Supplementary Note: Mutations in a modelled nanobody interface on an S16 family serine protease from Halorhabdus

A tryptophan on a surface helix is the most distinctive residue of the site considered here. Its large aromatic side chain sits among threonine, serine, arginine and glutamate, with acidic loops close by. The helix belongs to an S16 family serine protease from the archaeon Halorhabdus, and the sequence used may be one domain of the protein. The S16 family is best known for the Lon proteases. The binder is a nanobody, a single antibody domain that contacts its target mainly through three loops, CDR1, CDR2 and CDR3. All structures and effects below are computed by a structure prediction model, not measured, and real binding may differ.

Target sequence: METLEDSQDVLGVFAGVNRSGIEPTRESVSLYAYSTRSGDGIAIPATVVSIPVDGLYTDISDVAQTSDVQRSMARAWTVASESDTPPAHQGAVLQLQPPSEWGTVGGGSAALSLALGFAGTNSCTRINESVAATGGLTTDGTIVDVQYVREKAQTASDRGIQVFLVPQIRVLM

Starting nanobody sequence: DVQLQASGGGSVQAGGSLRLSCVASQNVMDEYLLGWYRQVPGSQRERVALIRYSRIKYAGSVEGRFTISRDNAKNSIYLQMNNLKPEDSAVYYCRAQYFNIYWGQGTQVTVSS

Co-folded model of the target and the binder:
Amino acid sequence: METLEDSQDVLGVFAGVNRSGIEPTRESVSLYAYSTRSGDGIAIPATVVSIPVDGLYTDISDVAQTSDVQRSMARAWTVASESDTPPAHQGAVLQLQPPSEWGTVGGGSAALSLALGFAGTNSCTRINESVAATGGLTTDGTIVDVQYVREKAQTASDRGIQVFLVPQIRVLM
Amino acid sequence: DVQLQASGGGSVQAGGSLRLSCVASQNVMDEYLLGWYRQVPGSQRERVALIRYSRIKYAGSVEGRFTISRDNAKNSIYLQMNNLKPEDSAVYYCRAQYFNIYWGQGTQVTVSS
Repeated sequence: METLEDSQDVLGVFAGVNRSGIEPTRESVSLYAYSTRSGDGIAIPATVVSIPVDGLYTDISDVAQTSDVQRSMARAWTVASESDTPPAHQGAVLQLQPPSEWGTVGGGSAALSLALGFAGTNSCTRINESVAATGGLTTDGTIVDVQYVREKAQTASDRGIQVFLVPQIRVLM
Repeated sequence: DVQLQASGGGSVQAGGSLRLSCVASQNVMDEYLLGWYRQVPGSQRERVALIRYSRIKYAGSVEGRFTISRDNAKNSIYLQMNNLKPEDSAVYYCRAQYFNIYWGQGTQVTVSS
């Protein structure tokens, strides 16, 4: 997994994509976190891009460059790749740019949402805009419980999410 | 760094069999998504078979004819290819995916009518 921190590294990846002649597929997801600073759930926008170039790449701000985010991405990518709806192409980019004033962002609960995003890059399985998720993943793909589900669900509801998937599946009410 | 070494390719008549092997230089058997891909010139590599823990997936075009297996003690995966068809001709690559993506160097399979 490589982090795209240098503009020349970014240009190199996209030059490879352009030479392939195959269009990248993008999927937007929101990652739900809890801010101990505000006491609220927060929605962090992320984009997953399936690309026709080998590699797993990150375009992530410094506050999101944590081992939890990296682990969640690797698990999500692996789980999606072994599914019936694998990512559309052989490589991937995660774009995640939370504001620096939020401090370092923990990412263990992002894995399920990222897996859905990677699988959603397959044109047959596009994610419904009114559905969101939170949850961790083990290495073998088992969904792991997470904290602050009530706060996250409130934020999802405020953003118009109709169905919020959690480790024990629940409908946002 | 992990090195993957694929072997076992060759030429065979349609209806024949081949067995591919892939050996890893380090243990990748527990967490990595392991598999076989194939490529003909001018095309993308396509997924043939995947294995992770006890879960196995096949491409529809090879299901029932190909069998992926693993030997954890030897850090190896295998692809038994039966009832080979000319359209199975390709370079076959093994792959290990988790934090990093590792590819073998490929082994040529050629199936003649």

Numbers count sequentially along each chain as shown, not by an antibody scheme. In the target, the tryptophan is Trp77, on a helical stretch that also presents Ala74, Arg75, Thr78, Ser81 and Glu82. Loops add Asp54, Asp84 and Asp140. In the starting nanobody, CDR1 places Leu33 against target Ser81 and Glu82. CDR2 supplies Arg52, Tyr53, Arg55 and Lys57, which face Glu82, Asp84, Thr139 and Asp140. CDR3 lays Gln97, Tyr98 and Phe99 along the helix and Ile101 against Gly55. This design is the first running best.

The first mutant is L33F + L50V. Leu33, in CDR1, rests on target Ser81 and Glu82, while Leu50, at the edge of CDR2, makes only slight contact with the same two residues. The mutant is predicted to bind much more weakly, and the running best stays. The model no longer settles on a trustworthy placement, so no new contacts can be read. One mutation enlarges a side chain and the other trims one, which may upset the fit beside Ser81, but the two effects are not separated.

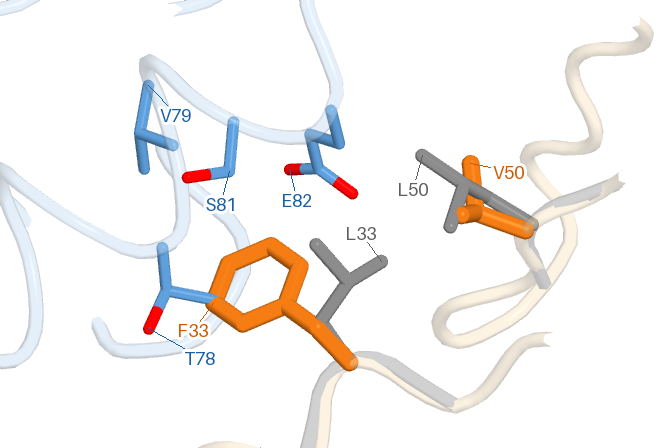
L33F + L50V, with the mutant laid onto the earlier design's pose and target residues Thr78, Val79, Ser81 and Glu82 in blue; old side chains are gray and new ones orange. These views use one predicted model apiece and draw its polar contacts as dashes; some don't hold up in repeat predictions, and the text doesn't count them.

The next mutant, R52K + Y53R, changes two neighbours in CDR2. Arg52 forms a salt bridge with target Glu82, hydrogen-bonds to the backbone of Thr139 and lies against Thr78; Tyr53 hydrogen-bonds to Thr139 and touches Asp140. The pair is predicted to bind more tightly and becomes the running best. Lys52 keeps the bond to the Thr139 backbone and gains one to Thr78, but loses the salt bridge. Arg53 keeps a bond to Thr139 and adds a salt bridge with Asp140, a charge match that plausibly helps. Elsewhere, binder Glu31 now pairs with target Arg75, while Arg95 loses its bond to the Gln90 backbone. The share of each mutation is unknown.

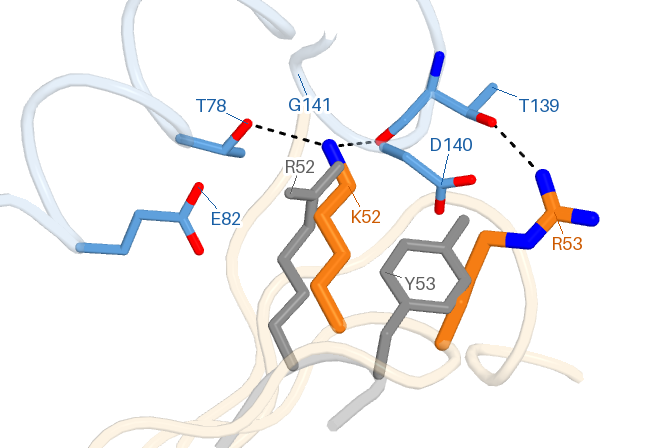
R52K + Y53R in CDR2, with target residues Thr78, Glu82, Thr139, Asp140 and Gly141 shown.

Y98V acts in CDR3, where Tyr98 lies against target Ala74 on the helix. This mutant is predicted to destabilize the complex severely, and the running best is unchanged. No dependable placement remains to show what Val98 would touch. Valine is smaller than tyrosine and has no aromatic ring, so it probably covers less of the helix surface.

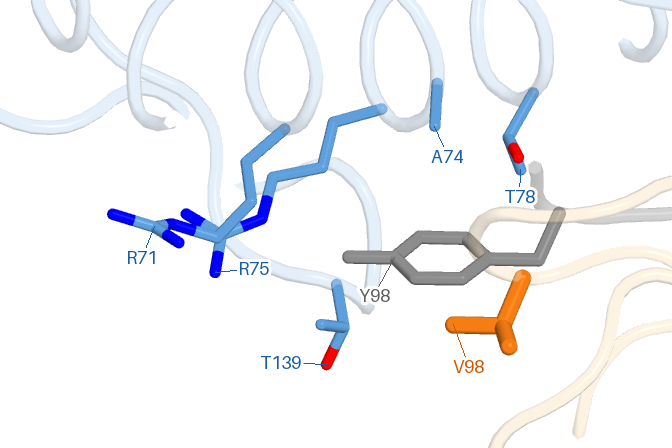
Y98V in CDR3, with target residues Arg71, Ala74, Arg75, Thr78 and Thr139 shown.

Q97I alters the preceding CDR3 residue. Gln97 rests on target Trp77 and Thr78 and hydrogen-bonds to both Ser81 and the backbone of Trp77. With isoleucine in its place, much weaker binding is predicted, and the mutation is not carried forward. The predicted pose is too uncertain to list contacts. Isoleucine's side chain cannot form hydrogen bonds, so the likely cost is the loss of both polar links.

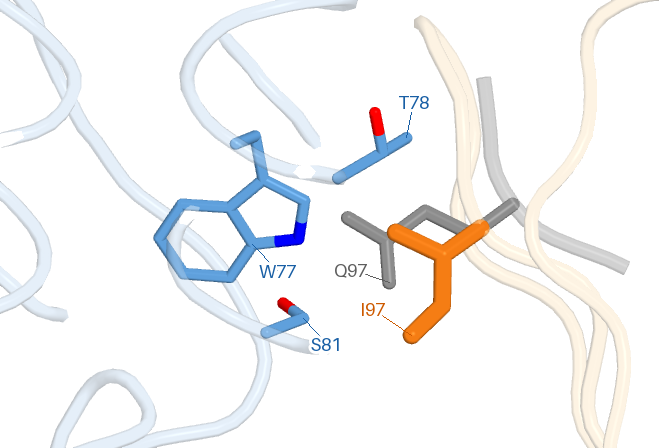
Q97I in CDR3, with target residues Trp77, Thr78 and Ser81 shown.

E31K reverses a charge in CDR1. Glu31 forms a salt bridge with target Arg75 and also touches Thr139. The mutant is predicted to bind about as tightly as the running best, which is kept. The nanobody takes a different pose, in which Lys31 makes only marginal contact with target Asp54 and Tyr57. Lysine would be expected to repel Arg75, which may favour the shift, but the contacts do not explain why the overall prediction barely moves.

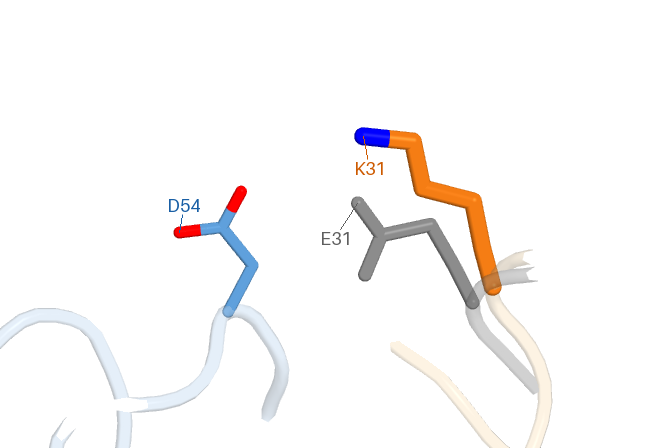
E31K in CDR1, with the old binder laid onto the new pose and target residue Asp54 shown.

E31Y + I101Y puts tyrosine at two separate places. Glu31 pairs with target Arg75 and touches Thr139, as before; Ile101, in CDR3, sits against Trp77 and Gln90. The double mutant is predicted to bind far more weakly, and the running best stands. The interface is not resolved with any confidence. Tyrosine removes the negative charge at position 31 and adds bulk at position 101. Either change could be harmful, and this mutant cannot say which matters.

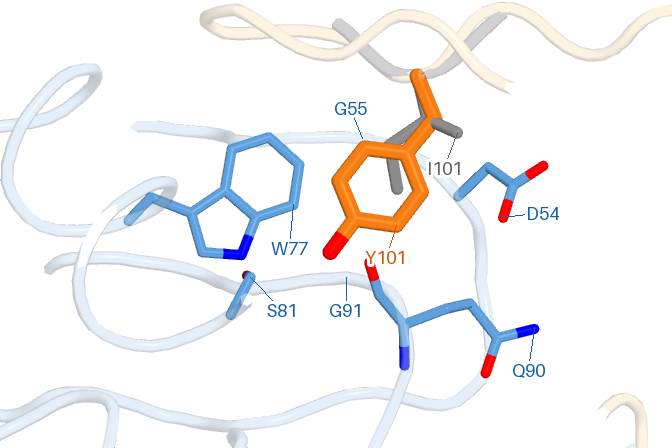
I101Y from the double mutant, laid onto the earlier design's pose, with target residues Asp54, Gly55, Trp77, Ser81, Gln90 and Gly91 shown.

I101V makes a smaller change at the same CDR3 position, where Ile101 touches target Trp77 and Gln90. It is predicted to stabilize the complex, and it replaces the running best. Val101 stays against Trp77 and exchanges Gln90 for Asp54. Binder Arg95 also gains a salt bridge with Asp54. The slightly smaller side chain may let the loop settle closer to this acidic residue, where an arginine is well matched.

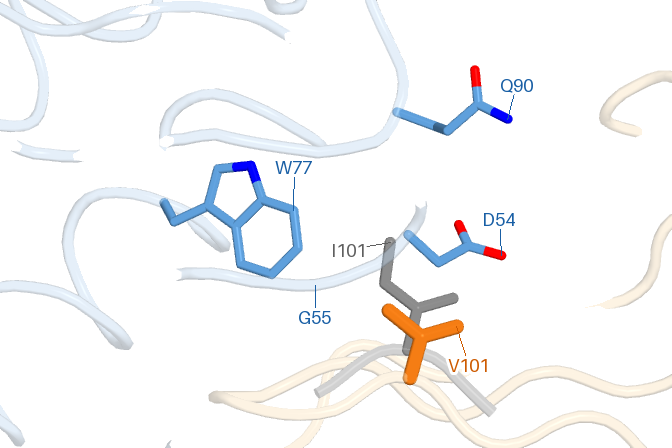
I101V in CDR3, with target residues Asp54, Gly55, Trp77 and Gln90 shown.

L33A + Y98L changes CDR1 and CDR3 together. Leu33 now lies against target Thr78, Ser81 and Glu82, and Tyr98 against Ala74. The outcome is a large predicted loss of binding, so neither mutation is retained. The model gives no reliable new contacts. Alanine shortens the side chain at position 33 and leucine removes the ring at position 98, so both probably reduce contact with the helix, but their contributions remain mixed.

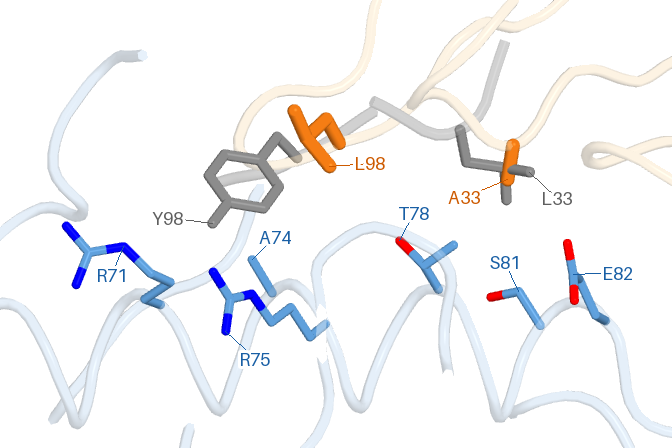
L33A + Y98L, with target residues Arg71, Ala74, Arg75, Thr78, Ser81 and Glu82 shown.

Y98S tests a small polar residue where Tyr98 meets target Ala74. The mutant is predicted to bind much more weakly than the running best, which remains in place. No firm pose emerges for Ser98. Serine has neither the size nor the aromatic surface of tyrosine, and its hydroxyl group alone seems a poor substitute.

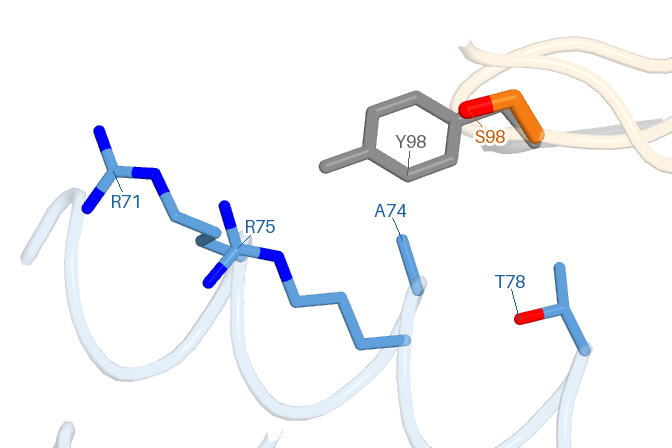
Y98S in CDR3, with target residues Arg71, Ala74, Arg75 and Thr78 shown.

R95N changes the CDR3 arginine that forms a salt bridge with target Asp54. It is predicted to destabilize the complex strongly, and the running best is retained. The placement of Asn95 cannot be trusted. Asparagine is shorter and uncharged, so it cannot replace the salt bridge, a plausible reason for the loss.

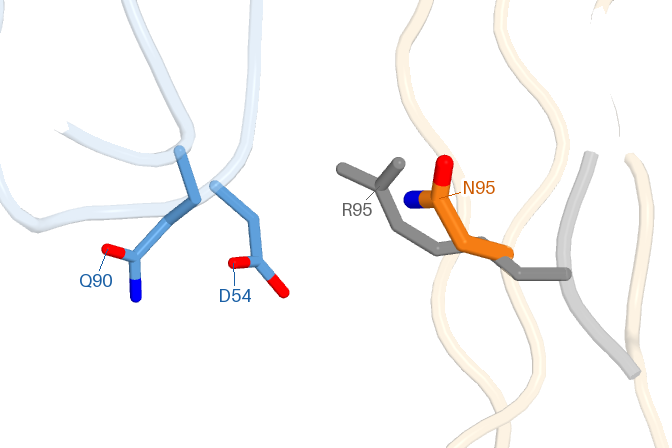
R95N in CDR3, with target residues Asp54 and Gln90 shown.

Y98N returns to the CDR3 position facing target Ala74, this time with an amide side chain. Binding is predicted to weaken greatly, and the design before it is kept. Asn98 has no contacts that can be read with confidence. Like serine, asparagine is polar and lacks a ring, so it likely offers too little surface to the helix.

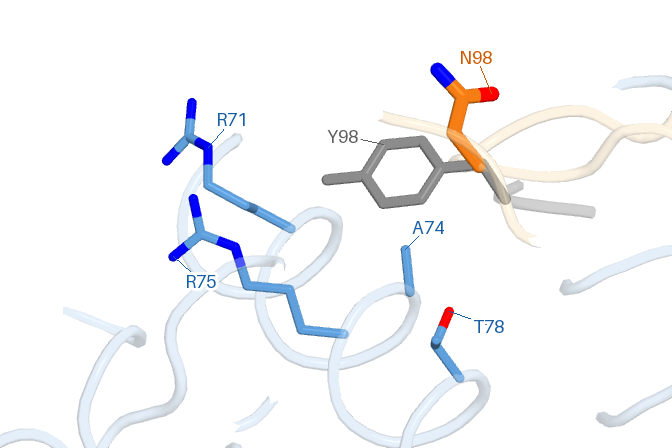
Y98N in CDR3, with target residues Arg71, Ala74, Arg75 and Thr78 shown.

K57R + R95F combines a change in CDR2 with one in CDR3. Lys57 forms a salt bridge with target Asp84, and Arg95 forms one with target Asp54. The pair is predicted to bind far more weakly, leaving the running best as it was. Again, the model finds no convincing pose. Arginine keeps the positive charge at position 57, whereas phenylalanine removes it at position 95, so the lost pairing with Asp54 is a reasonable suspect. The two mutations are not tested apart here.

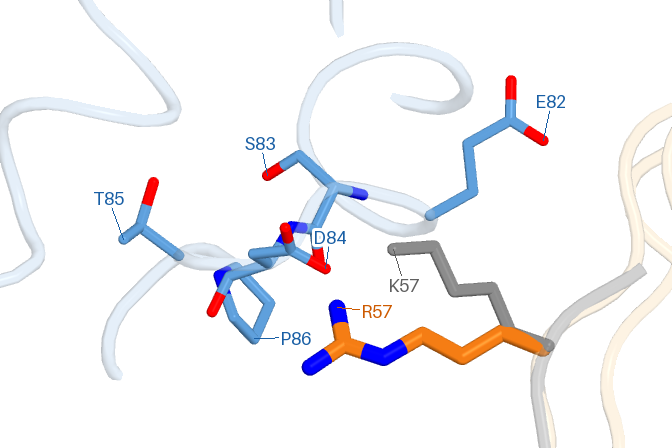
K57R from the double mutant, laid onto the earlier design's pose, with target residues Glu82, Ser83, Asp84, Thr85 and Pro86 shown.

L33Y tests a large aromatic residue in CDR1, where Leu33 touches target Thr78, Ser81 and Glu82. The mutant is predicted to bind much more weakly, and the mutation is dropped. The position of Tyr33 is left unresolved. Tyrosine is bulkier than leucine and carries a hydroxyl group, so it may not fit the space that leucine fills.

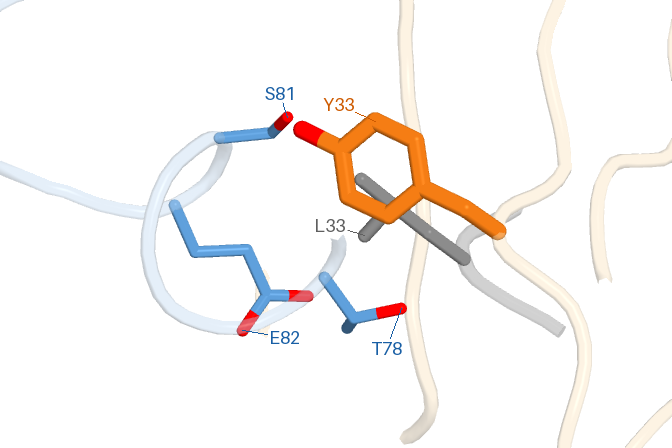
L33Y in CDR1, with target residues Thr78, Ser81 and Glu82 shown.

K52R restores the starting residue at this CDR2 position, now beside Arg53. Lys52 hydrogen-bonds to target Thr78 and to the backbone of Thr139. The mutant is predicted to bind more tightly and becomes the running best. Arg52 keeps both bonds, adds one to the Thr78 backbone, touches Asp140 and forms a salt bridge with Glu82. Arginine can form more hydrogen bonds than lysine, which probably lets it serve these polar and acidic partners together.

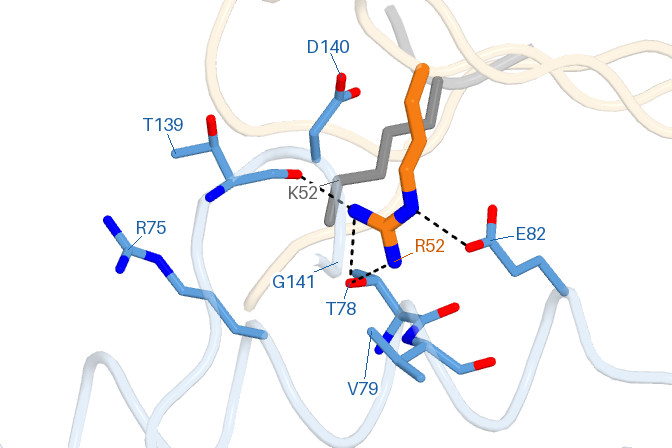
K52R in CDR2, with target residues Arg75, Thr78, Val79, Glu82, Thr139, Asp140 and Gly141 shown.

L50Y enlarges the residue at the edge of CDR2, where Leu50 lies against target Glu82. A severe loss of stability is predicted for the complex, and the running best does not change. Tyr50 has no dependable contacts. The added bulk is the likeliest problem, since leucine already sits close to the target here.

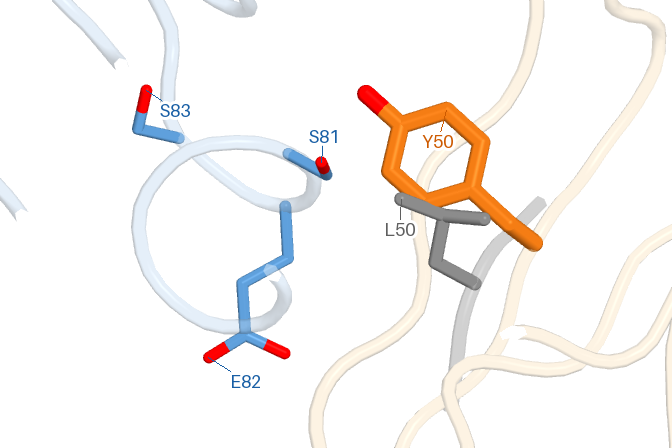
L50Y at the edge of CDR2, with target residues Ser81, Glu82 and Ser83 shown.

L50Y + F99T pairs that mutation with one in CDR3. Leu50 touches target Glu82. Phe99 rests on target Leu56, Gln70, Met73 and Ala74, and its backbone hydrogen-bonds to the backbone of Leu56. The double mutant is predicted to bind much more weakly, so the running best persists. No contacts can be assigned with confidence. Threonine would give up the aromatic surface at position 99, but L50Y alone has the same large effect, so nothing firm follows about F99T.

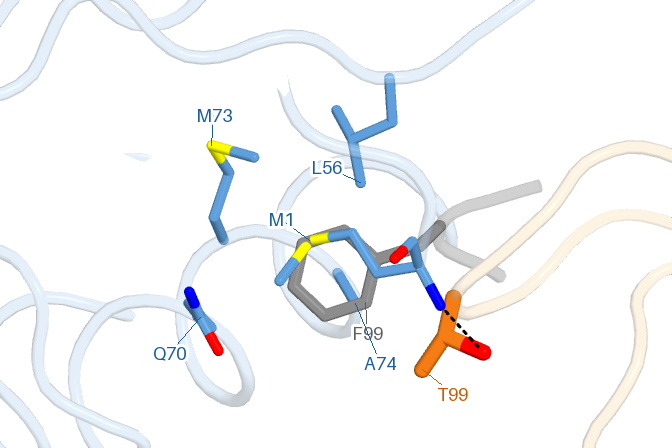
F99T from the double mutant, with target residues Met1, Leu56, Gln70, Met73 and Ala74 shown.

S54R + Y98F joins CDR2 and CDR3 again. Ser54 hydrogen-bonds to target Asp140 through both its backbone and its side chain, and Tyr98 touches Ala74. The mutant is predicted to bind more tightly and becomes the running best. Arg54 keeps the backbone bond but shows no side-chain contact. Phe98 retains the aromatic ring without the hydroxyl group and now reaches Arg71 and Arg75 as well as Ala74. Binder Arg47 gains a bond to the Glu82 backbone, while Arg53 loses its bond to Thr139. The wider contact of Phe98 is a plausible source of the gain, though S54R may contribute.

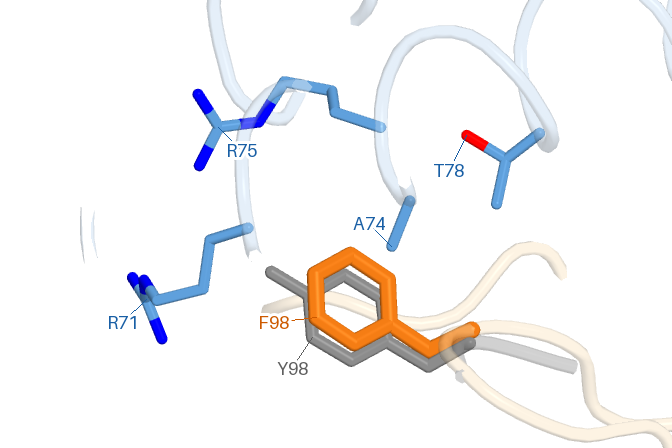
Y98F from the double mutant, with target residues Arg71, Ala74, Arg75 and Thr78 shown.

L33T + N100E changes CDR1 and CDR3. Leu33 touches target Thr78, Ser81 and Glu82, whereas Asn100 has no steady contact with the target. The mutant is predicted to bind far more weakly, and the running best holds. Its pose is too uncertain to interpret. Threonine is smaller and more polar than leucine, which may weaken the contact at position 33, but the added negative charge at position 100 could also matter.

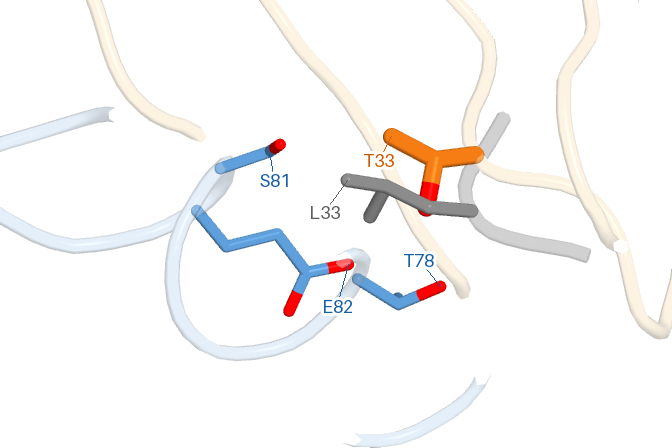
L33T from the double mutant, with target residues Thr78, Ser81 and Glu82 shown.

The overall best is therefore the S54R + Y98F mutant. Relative to the starting nanobody it carries Y53R, S54R, Y98F and I101V, with arginine back at position 52, and it is predicted to bind much more tightly.

Final nanobody sequence: DVQLQASGGGSVQAGGSLRLSCVASQNVMDEYLLGWYRQVPGSQRERVALIRRRRIKYAGSVEGRFTISRDNAKNSIYLQMNNLKPEDSAVYYCRAQFFNVYWGQGTQVTVSS

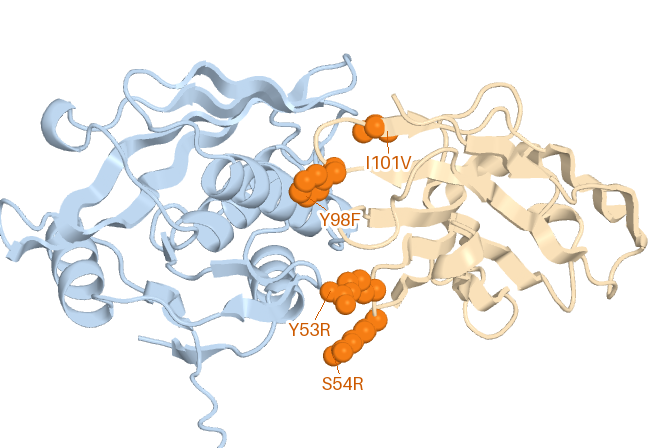
The whole final complex, with the target in pale blue, the binder in pale orange and the side chains that differ from the start as orange spheres.

Taken together, the predictions favor a nanobody that lays a mostly hydrophobic CDR3 along the target helix and surrounds it with positive charge. Position 98 needs an aromatic ring: tyrosine is tolerated and phenylalanine appears in the best design, while valine, serine and asparagine each fail alone. Position 97 favors glutamine, which can both touch Trp77 and hydrogen-bond to Ser81. Position 101 suits a compact branched side chain, with valine preferred over isoleucine; tyrosine fails there only alongside E31Y. Leucine is the safest choice at positions 33 and 50, since tyrosine fails alone at each, although the smaller replacements are tested only in pairs. In CDR2, arginine at position 52 is favored over lysine because it reaches Thr78, Thr139 and Glu82 together. Arginines at positions 53 and 54 accompany gains, but always with a second mutation, and in the final model both hold Asp140 through their backbones. Lys57 pairs with Asp84 and is best left alone, as its one replacement is confounded. Arg95 is also worth keeping, since asparagine fails there, even though the final model lists no contact for it. Glu31 pairs with Arg75, but the similar prediction for E31K means this charge is not clearly essential. The main things to avoid are losing the ring at position 98, losing the hydrogen bonds at position 97 and adding bulk at positions 33 or 50.